Reading substitutions in a nanobody against an archaeal GST N-terminal domain

The starting design is a 122-residue nanobody whose three binding loops, CDR1 to CDR3, lie across the strands and a neighbouring helix of its target, an archaeal GST N-terminal domain-containing protein. All structures and changes in binding described here come from computer prediction, not from laboratory measurement.

Target sequence: MIILYRFLHCSYCDYVQEFMDEHAIIYEVVLVLKDKKPQEVLSTGGTVPVIKDNGKLISDSSKIIAYLRSNHLAKPA

Starting nanobody, numbered sequentially rather than by an antibody scheme: QVQLQESGGGLVQAGGSLRLSCAASGTTFSYVRNGWYRQAPGKERELVAGINNRGETIYADSVKGRFTISRDNAKNTVYLQMNSLKPEDTAVYYCAVLESVIPLGPDDAAYWGQGTQVTVSS

Predicted starting complex, target first:
Amino acid sequence: MIILYRFLHCSYCDYVQEFMDEHAIIYEVVLVLKDKKPQEVLSTGGTVPVIKDNGKLISDSSKIIAYLRSNHLAKPA
Amino acid sequence: QVQLQESGGGLVQAGGSLRLSCAASGTTFSYVRNGWYRQAPGKERELVAGINNRGETIYADSVKGRFTISRDNAKNTVYLQMNSLKPEDTAVYYCAVLESVIPLGPDDAAYWGQGTQVTVSS
């Protein structure tokens, strides 16, 4: 189960979330408040988006998309 | 900046129906988990129904089979259809944007509407 950690207003988070929706990737959302950041966000540097996939944390939207393409999609020919 | 506006409350006889609406601005409901809570006088605010970003729903046991939560993404609006209403459903109903994956209590809500009164007479 993938968990997306995001702020309410976050263009990079929107991009990651829309990518997962487009590719039918199953995930849950945790809404992060800036004054109550969970350890998953703090331990990766305090920014969003962050995904957690079976305990693995990936931050930065470009790295997240690369991870999802490699691990949750068939690669294009 | 996030605003949640409930409507559709009122007085109804037992066995009747009401449909509550919650229109949002400053957020996109389909990106987050949303829900309806209610608070009767002298009681804690309790979860009634929730809907996640994928459209999956949960209900309190006391309303299962009678209430239906739904979302219209084009209108950025969440609904609560309440059928077979009972006097014990009398409460202020609140729309909420939720923080957690499993919303159990009011601490799991980030944003609240002002509330709409539902009164069910016998």

In CDR1, Gly26 and Thr27 meet the target's His9 and Leu8, Tyr31 rests on helix residues Asp14, Gln17 and Glu18, and Arg33 pairs with target Glu28. CDR2 covers the target from Ile26 to Val29. In CDR3, Glu99 reaches target Leu31, Leu33 and Lys36, while Val101, Ala110 and Tyr111 lie against target Glu28, Leu33 and Leu8, respectively. All substitutions are in the nanobody. Each mutant is made from the running best, initially this design, and compared with it.

1. Q: Asn53 in CDR2 hydrogen-bonds to target Tyr27 and lies against Val29. What does Asn53→Tyr do? A: Predicted affinity is lower, and the mutant cannot be placed reliably on the target. An aromatic ring may be too bulky for a spot that suits a small amide.

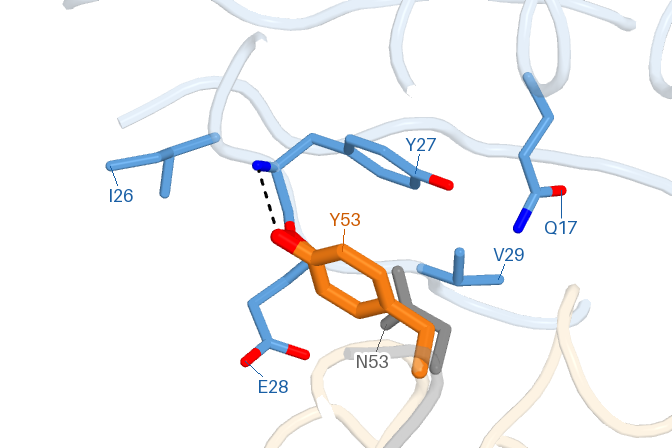
Asn53→Tyr near target Tyr27 and Val29, with the old side chain in gray, the new one in orange and target residues in blue. The close-ups each come from a single predicted structure, whose polar contacts are dashed; the text goes by what most predictions agree on, which may be fewer bonds.

2. Q: Leu98 in CDR3 only grazes target Leu31. How does Leu98→Gly fare? A: The modelled interface deteriorates, leaving the binding position uncertain. So faint a contact hardly explains this, but leucine may support the loop's shape, which flexible glycine could loosen.

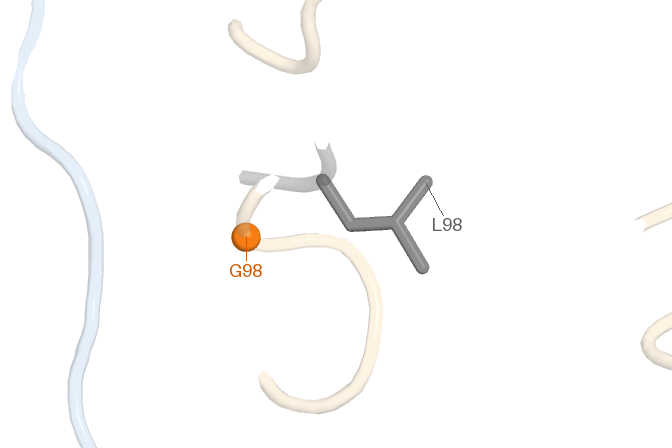
Leu98→Gly, with no target residue near enough to be drawn.

3. Q: Val101 in CDR3 rests against target Glu28. What follows from Val101→Ala? A: Predicted affinity is about unchanged, although the mutant's placement is unreliable. Valine's extra methyl groups seem to add little here, and the starting design remains the running best.

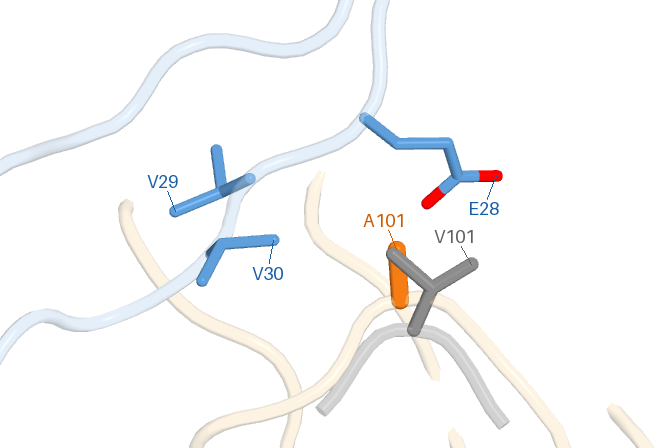
Val101→Ala beside target Glu28, Val29 and Val30.

4. Q: What about Leu98→Pro, at the CDR3 position that brushes target Leu31? A: The predicted effect is negative, and no dependable binding geometry emerges. Proline restricts the backbone and lacks leucine's reach, so it too may disturb the base of the loop.

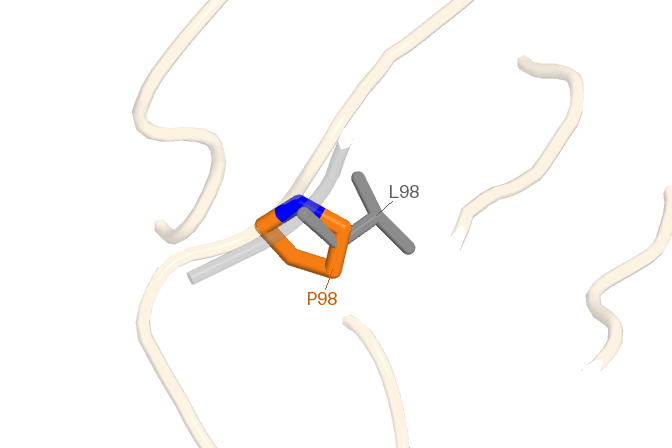
Leu98→Pro, shown without target residues because none lies close enough.

5. Q: Arg33 in CDR1 forms a salt bridge with target Glu28. What happens with Arg33→Asn? A: The modelled interface improves, and this mutant becomes the running best. Asn33 gives up the salt bridge and hydrogen-bonds to the backbone of target Val29. A short amide probably fits against this strand more easily than a long arginine does.

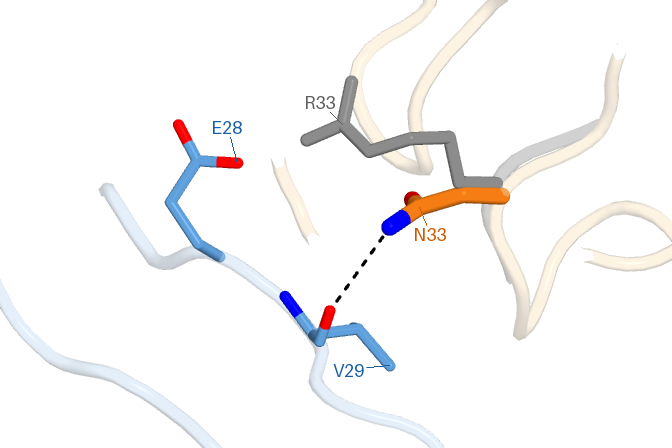
Arg33→Asn next to target Glu28 and Val29.

6. Q: With Asn33 in place, Val101 still lies against target Glu28. What is the effect of Val101→Glu? A: Predicted affinity is much lower, with no trustworthy arrangement of the complex. The likely cause is repulsion from placing one carboxylate beside another.

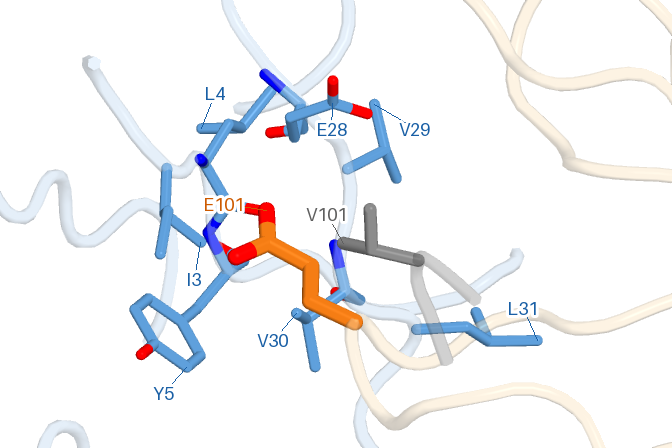
Val101→Glu laid onto the earlier design's pose, near target Ile3, Glu28 and Val30.

7. Q: In CDR2, Asn52 skims target Glu28, and Glu56 sits close to that same acid. How does Asn52→Arg/Glu56→Arg perform? A: The predicted effect is positive, and both arginines are carried forward. Each forms a salt bridge with Glu28, and Arg56 also hydrogen-bonds to the backbone of target Tyr27. Meanwhile, Asn53 loses target Val29, and Arg54 loses its fit against Ile26 and its bond to the Tyr27 backbone. Replacing repulsion with attraction plausibly outweighs these losses, though neither substitution is tested alone.

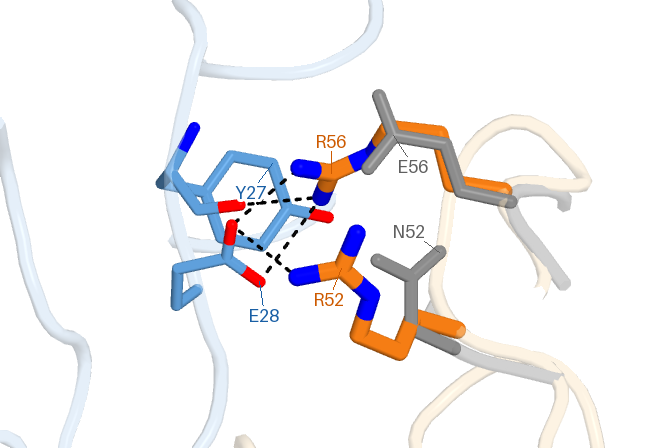
Asn52→Arg/Glu56→Arg beside target Tyr27 and Glu28.

8. Q: Ser30 in CDR1 grazes target Gln17, Arg56 bonds to Tyr27 and Glu28, Val101 leans on Glu28, and Pro106 in CDR3 has no lasting contact. What comes of Ser30→Arg/Arg56→Val/Val101→Tyr/Pro106→Ala? A: Predicted affinity holds roughly level, so the running best stays. Arg30 pairs with target Asp21, and Tyr101 spreads over Met1, Ile3, Glu28 and Val30. Val56 and Ala106 stay off the target, while Arg52 and Arg54 gain contact with Glu28. The gains may simply offset the loss of Arg56's bonds.

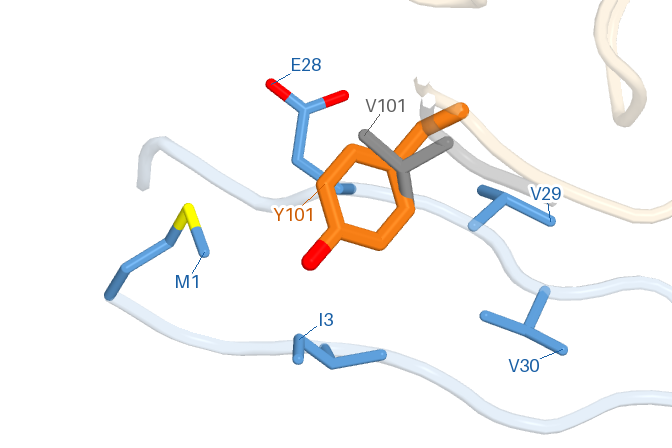
Val101→Tyr among target Met1, Ile3, Glu28 and Val30.

9. Q: Thr27 touches target Leu8, Ser30 brushes Gln17, and Arg56 bonds to Tyr27 and Glu28. Tyr31 covers target Arg6, Asp14, Gln17 and Glu18, hydrogen-bonding to Gln17 and Glu18. What does Thr27→Ser/Ser30→Leu/Tyr31→His/Arg56→Asp do? A: The modelled interface deteriorates sharply. Ser27 touches target Leu8 and His9, but Leu30 and Asp56 find no steady partner, and Asn53 loses Tyr27. His31 stays against target Arg6 and Gln17 and bonds to Asp14, yet drops tyrosine's hydrogen bonds. A weaker hold on the helix and an acid near Glu28 are both plausible causes.

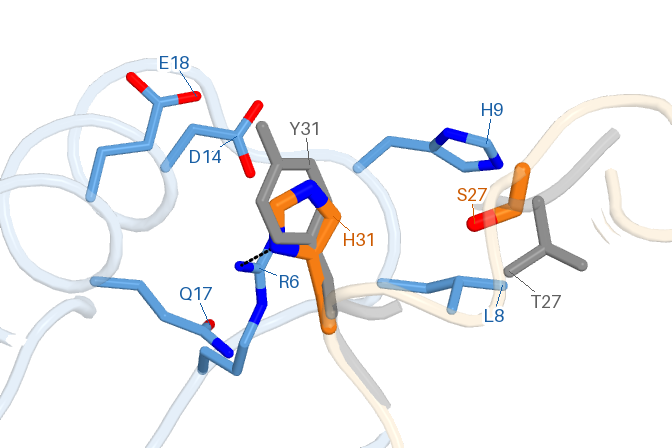
Thr27→Ser/Tyr31→His near target Arg6, Leu8, His9, Asp14, Gln17 and Glu18.

10. Q: Asn53 now lies against target Tyr27 and hydrogen-bonds to its backbone. How does Asn53→His compare? A: Predicted affinity is lower. His53 bonds to Tyr27 and touches Glu28 and Val29 as well, but Arg56 loses its bond to the Tyr27 backbone. As with tyrosine, a ring here may crowd CDR2, despite the wider contact.

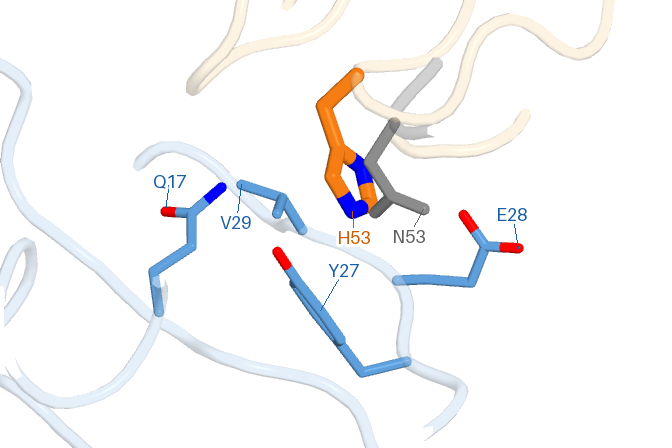
Asn53→His beside target Tyr27, Glu28 and Val29.

11. Q: Ser30 has only glancing contact with target Gln17. What does Ser30→Arg do by itself? A: The predicted effect is neutral, and the substitution is not kept. Arg30 does form a salt bridge with Asp21 on the target helix. Such a pair may gain little if it is exposed, since water competes for both charges.

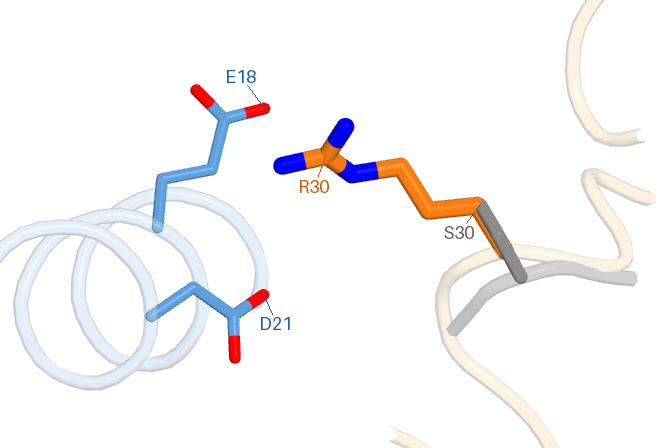
Ser30→Arg near target Glu18 and Asp21.

12. Q: Asn33 bonds to the backbone of target Val29, Val101 touches Glu28, and Tyr111 touches Leu8. Glu99 bonds backbone to backbone with target Leu31, rests on Leu33 and pairs with Lys36. What results from Asn33→Leu/Glu99→Arg/Val101→Ile/Tyr111→Arg? A: The predicted effect is strongly negative, and the complex has no reliable geometry. Leucine's side chain cannot hydrogen-bond, Arg99 would face a like charge in Lys36, and Arg111 would put a charge against hydrophobic Leu8. Any of these could contribute.

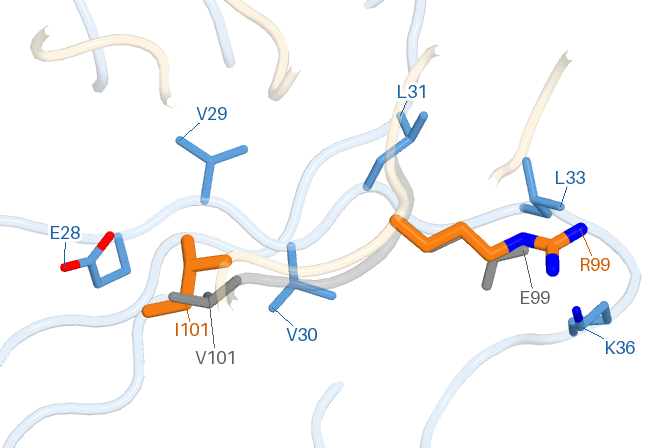
Glu99→Arg/Val101→Ile laid onto the earlier design's pose, near target Glu28, Leu31, Leu33 and Lys36.

13. Q: Tyr31 spans target Arg6, Asp14, Gln17 and Glu18, while its neighbour Val32 just reaches Leu8 and Leu31. How does Tyr31→Ile/Val32→Tyr fare? A: Predicted affinity is far lower. Ile31 keeps target Arg6 and the backbone bond to Gln17 but loses Asp14 and Glu18. Tyr32 settles against target Arg6, Leu8 and Leu31 and bonds to the Leu8 backbone, while Gly26 and Thr27 lose His9 and Leu8. Moving the ring along by one position seems to unseat CDR1, though the blame cannot be divided between the substitutions.

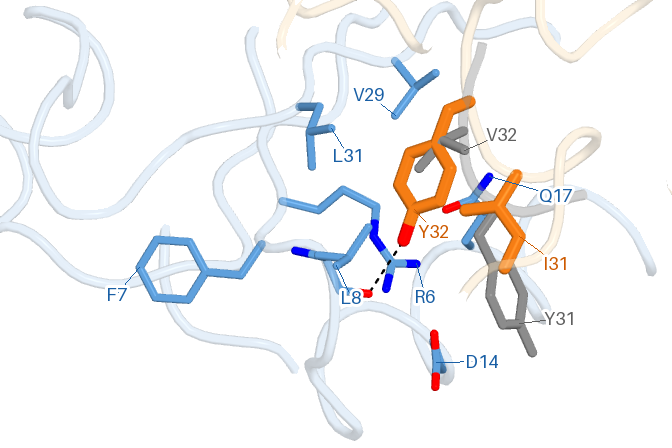
Tyr31→Ile/Val32→Tyr among target Arg6, Leu8, Asp14, Gln17 and Leu31.

14. Q: Leu98 still makes marginal contact with target Leu31. What happens with Leu98→Phe? A: The modelled interface is essentially unchanged, so leucine stays. Phe98 reaches Leu31 just as faintly. Together with the glycine and proline mutants, this suggests that hydrophobic bulk here supports the nanobody's own structure.

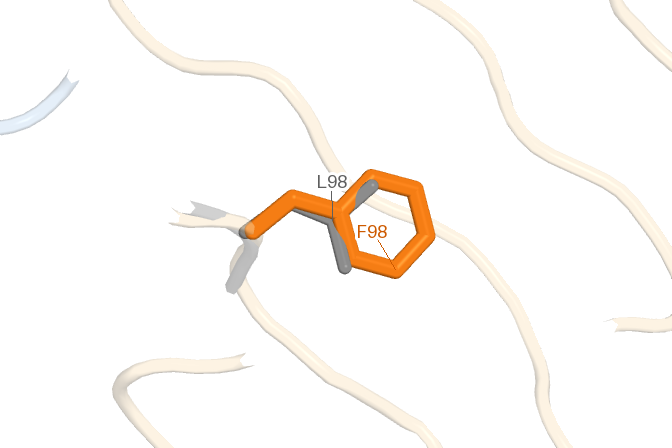
Leu98→Phe, with no target residue within drawing range.

15. Q: Val32 skims target Leu8 and Leu31, Glu99 engages Leu31, Leu33 and Lys36, and Ile102 and Pro103 in CDR3 make no regular contact. What is the effect of Val32→Leu/Glu99→Leu/Ile102→Arg/Pro103→Tyr? A: The modelled interface deteriorates. Leu99 retains the backbone bond to target Leu31 and the contact with Leu33, but cannot pair with Lys36. Leu32 remains marginal, and Arg102 and Tyr103 add no steady contact. Arg56 also loses target Tyr27 and Glu28, so the cost may come from lost charge pairs in both CDR2 and CDR3.

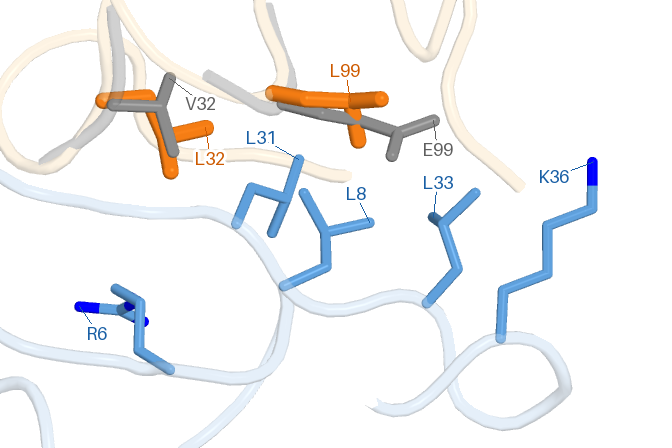
Val32→Leu/Glu99→Leu near target Arg6, Leu8, Leu31, Leu33 and Lys36.

16. Q: Tyr31 sits on the target helix, Leu98 brushes Leu31, Val101 touches Glu28, and Tyr111 touches Leu8. What follows from Tyr31→Ile/Leu98→Ala/Val101→Ile/Tyr111→Phe? A: Predicted affinity falls steeply, and the nanobody's position becomes uncertain. Removing Tyr31 and shrinking Leu98 both echo earlier setbacks, making them likelier causes than the two conservative substitutions, although none is isolated.

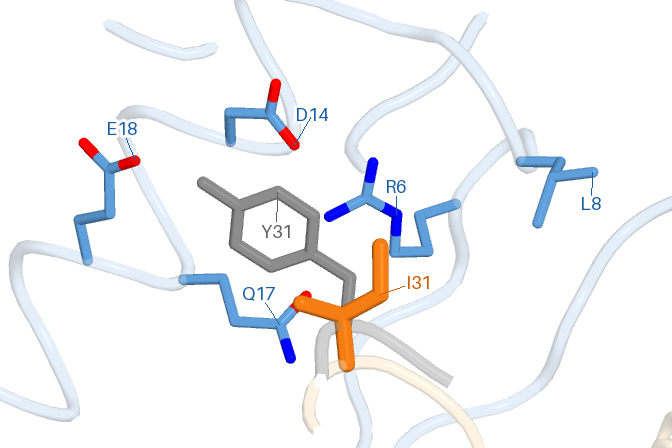
Tyr31→Ile near target Arg6, Asp14, Gln17 and Glu18.

17. Q: Arg54 in CDR2 now only brushes target Ile26. What does Arg54→Gln do? A: Predicted affinity is higher, making this the running best. Gln54 hydrogen-bonds to target Asp21 and to the backbones of Ile25 and Tyr27, and lies against Tyr27. Asn53 trades its Tyr27 backbone bond for another bond to that residue and regains Val29, while Tyr31 loses some contact with Glu18. An amide can both donate and accept hydrogen bonds, which probably suits this loop better than a third arginine in CDR2.

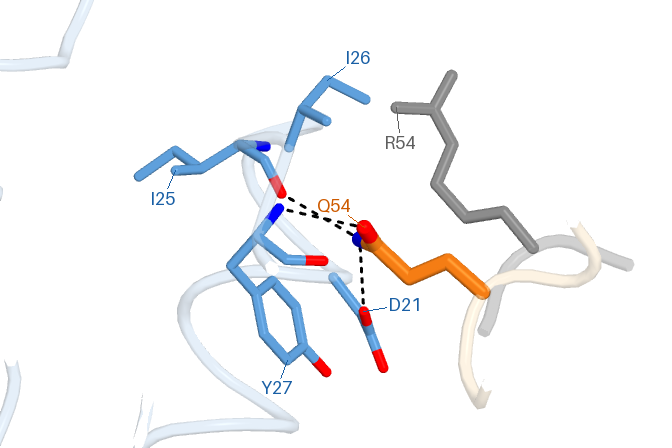
Arg54→Gln beside target Asp21, Ile25, Ile26 and Tyr27.

18. Q: Ser30 grazes target Gln17 and Val101 rests on Glu28, while Asn34 in CDR1 and Asp107 in CDR3 have no consistent contact. How does Ser30→Arg/Asn34→Leu/Val101→Tyr/Asp107→Glu perform? A: The predicted effect is positive, and all four substitutions are kept. Arg30 forms salt bridges with target Glu18 and Asp21, and Tyr101 covers Ile3, Glu28 and Val30. Leu34 stays off the target, Glu107 just reaches Lys36, and Tyr31 settles back against Glu18. Broader coverage of the helix and strands is a plausible reason, but no one substitution can take the credit, and Arg30 alone was neutral in an earlier design.

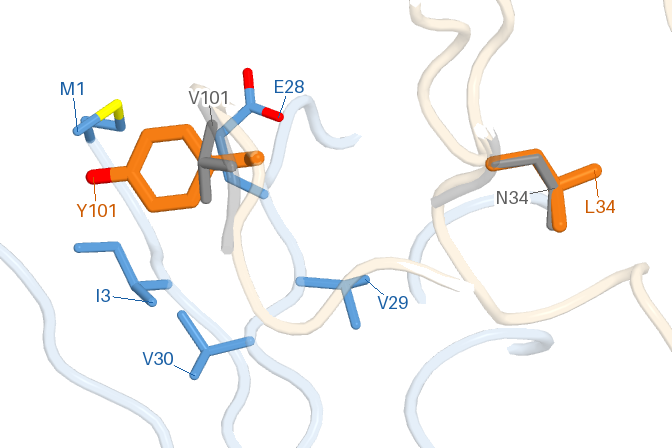
Asn34→Leu/Val101→Tyr with target Met1, Ile3, Glu28, Val29 and Val30.

Mutant 18 is the overall best, with a confidently modelled interface and much higher predicted affinity than the start. It carries Ser30→Arg/Arg33→Asn/Asn34→Leu/Asn52→Arg/Arg54→Gln/Glu56→Arg/Val101→Tyr/Asp107→Glu.

Final sequence: QVQLQESGGGLVQAGGSLRLSCAASGTTFRYVNLGWYRQAPGKERELVAGIRNQGRTIYADSVKGRFTISRDNAKNTVYLQMNSLKPEDTAVYYCAVLESYIPLGPEDAAYWGQGTQVTVSS

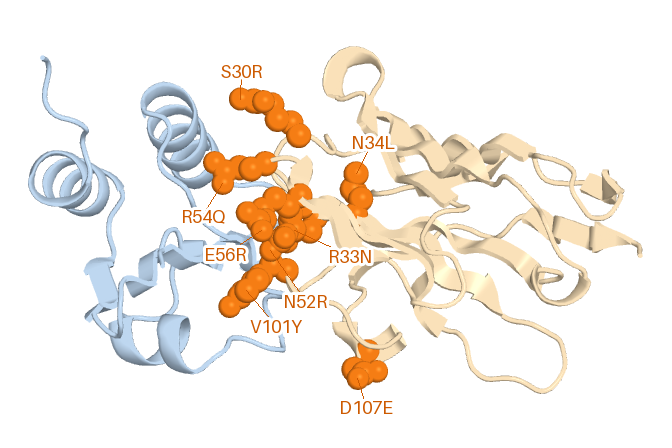
The whole final complex, with the target in pale blue, the nanobody in pale orange and side chains that differ from the start as orange spheres.

For this target, the predictions favor compact amides along the stretch from Ile25 to Val29: the nanobody's Asn33, Asn53 and Gln54. They favor positive charge from CDR2 beside target Glu28, supplied in the final model by Arg52, as Arg56 no longer shows a clear contact. On the helix, they favor keeping Tyr31, with Arg30 as a compatible partner for target Glu18 and Asp21. In CDR3, the favored pattern is a bulky hydrophobic residue at 98, glutamate at 99 facing target Lys36 and, more tentatively, tyrosine at 101 over Ile3 and Val30. Gly26, Thr27 and Tyr111 maintain contact with the target's Leu8 and His9.

The predictions disfavor an acid near target Glu28, rings at nanobody position 53, and glycine or proline at 98. Every mutant that replaces Tyr31 or Glu99 also has lower predicted affinity, though always in combination with other substitutions.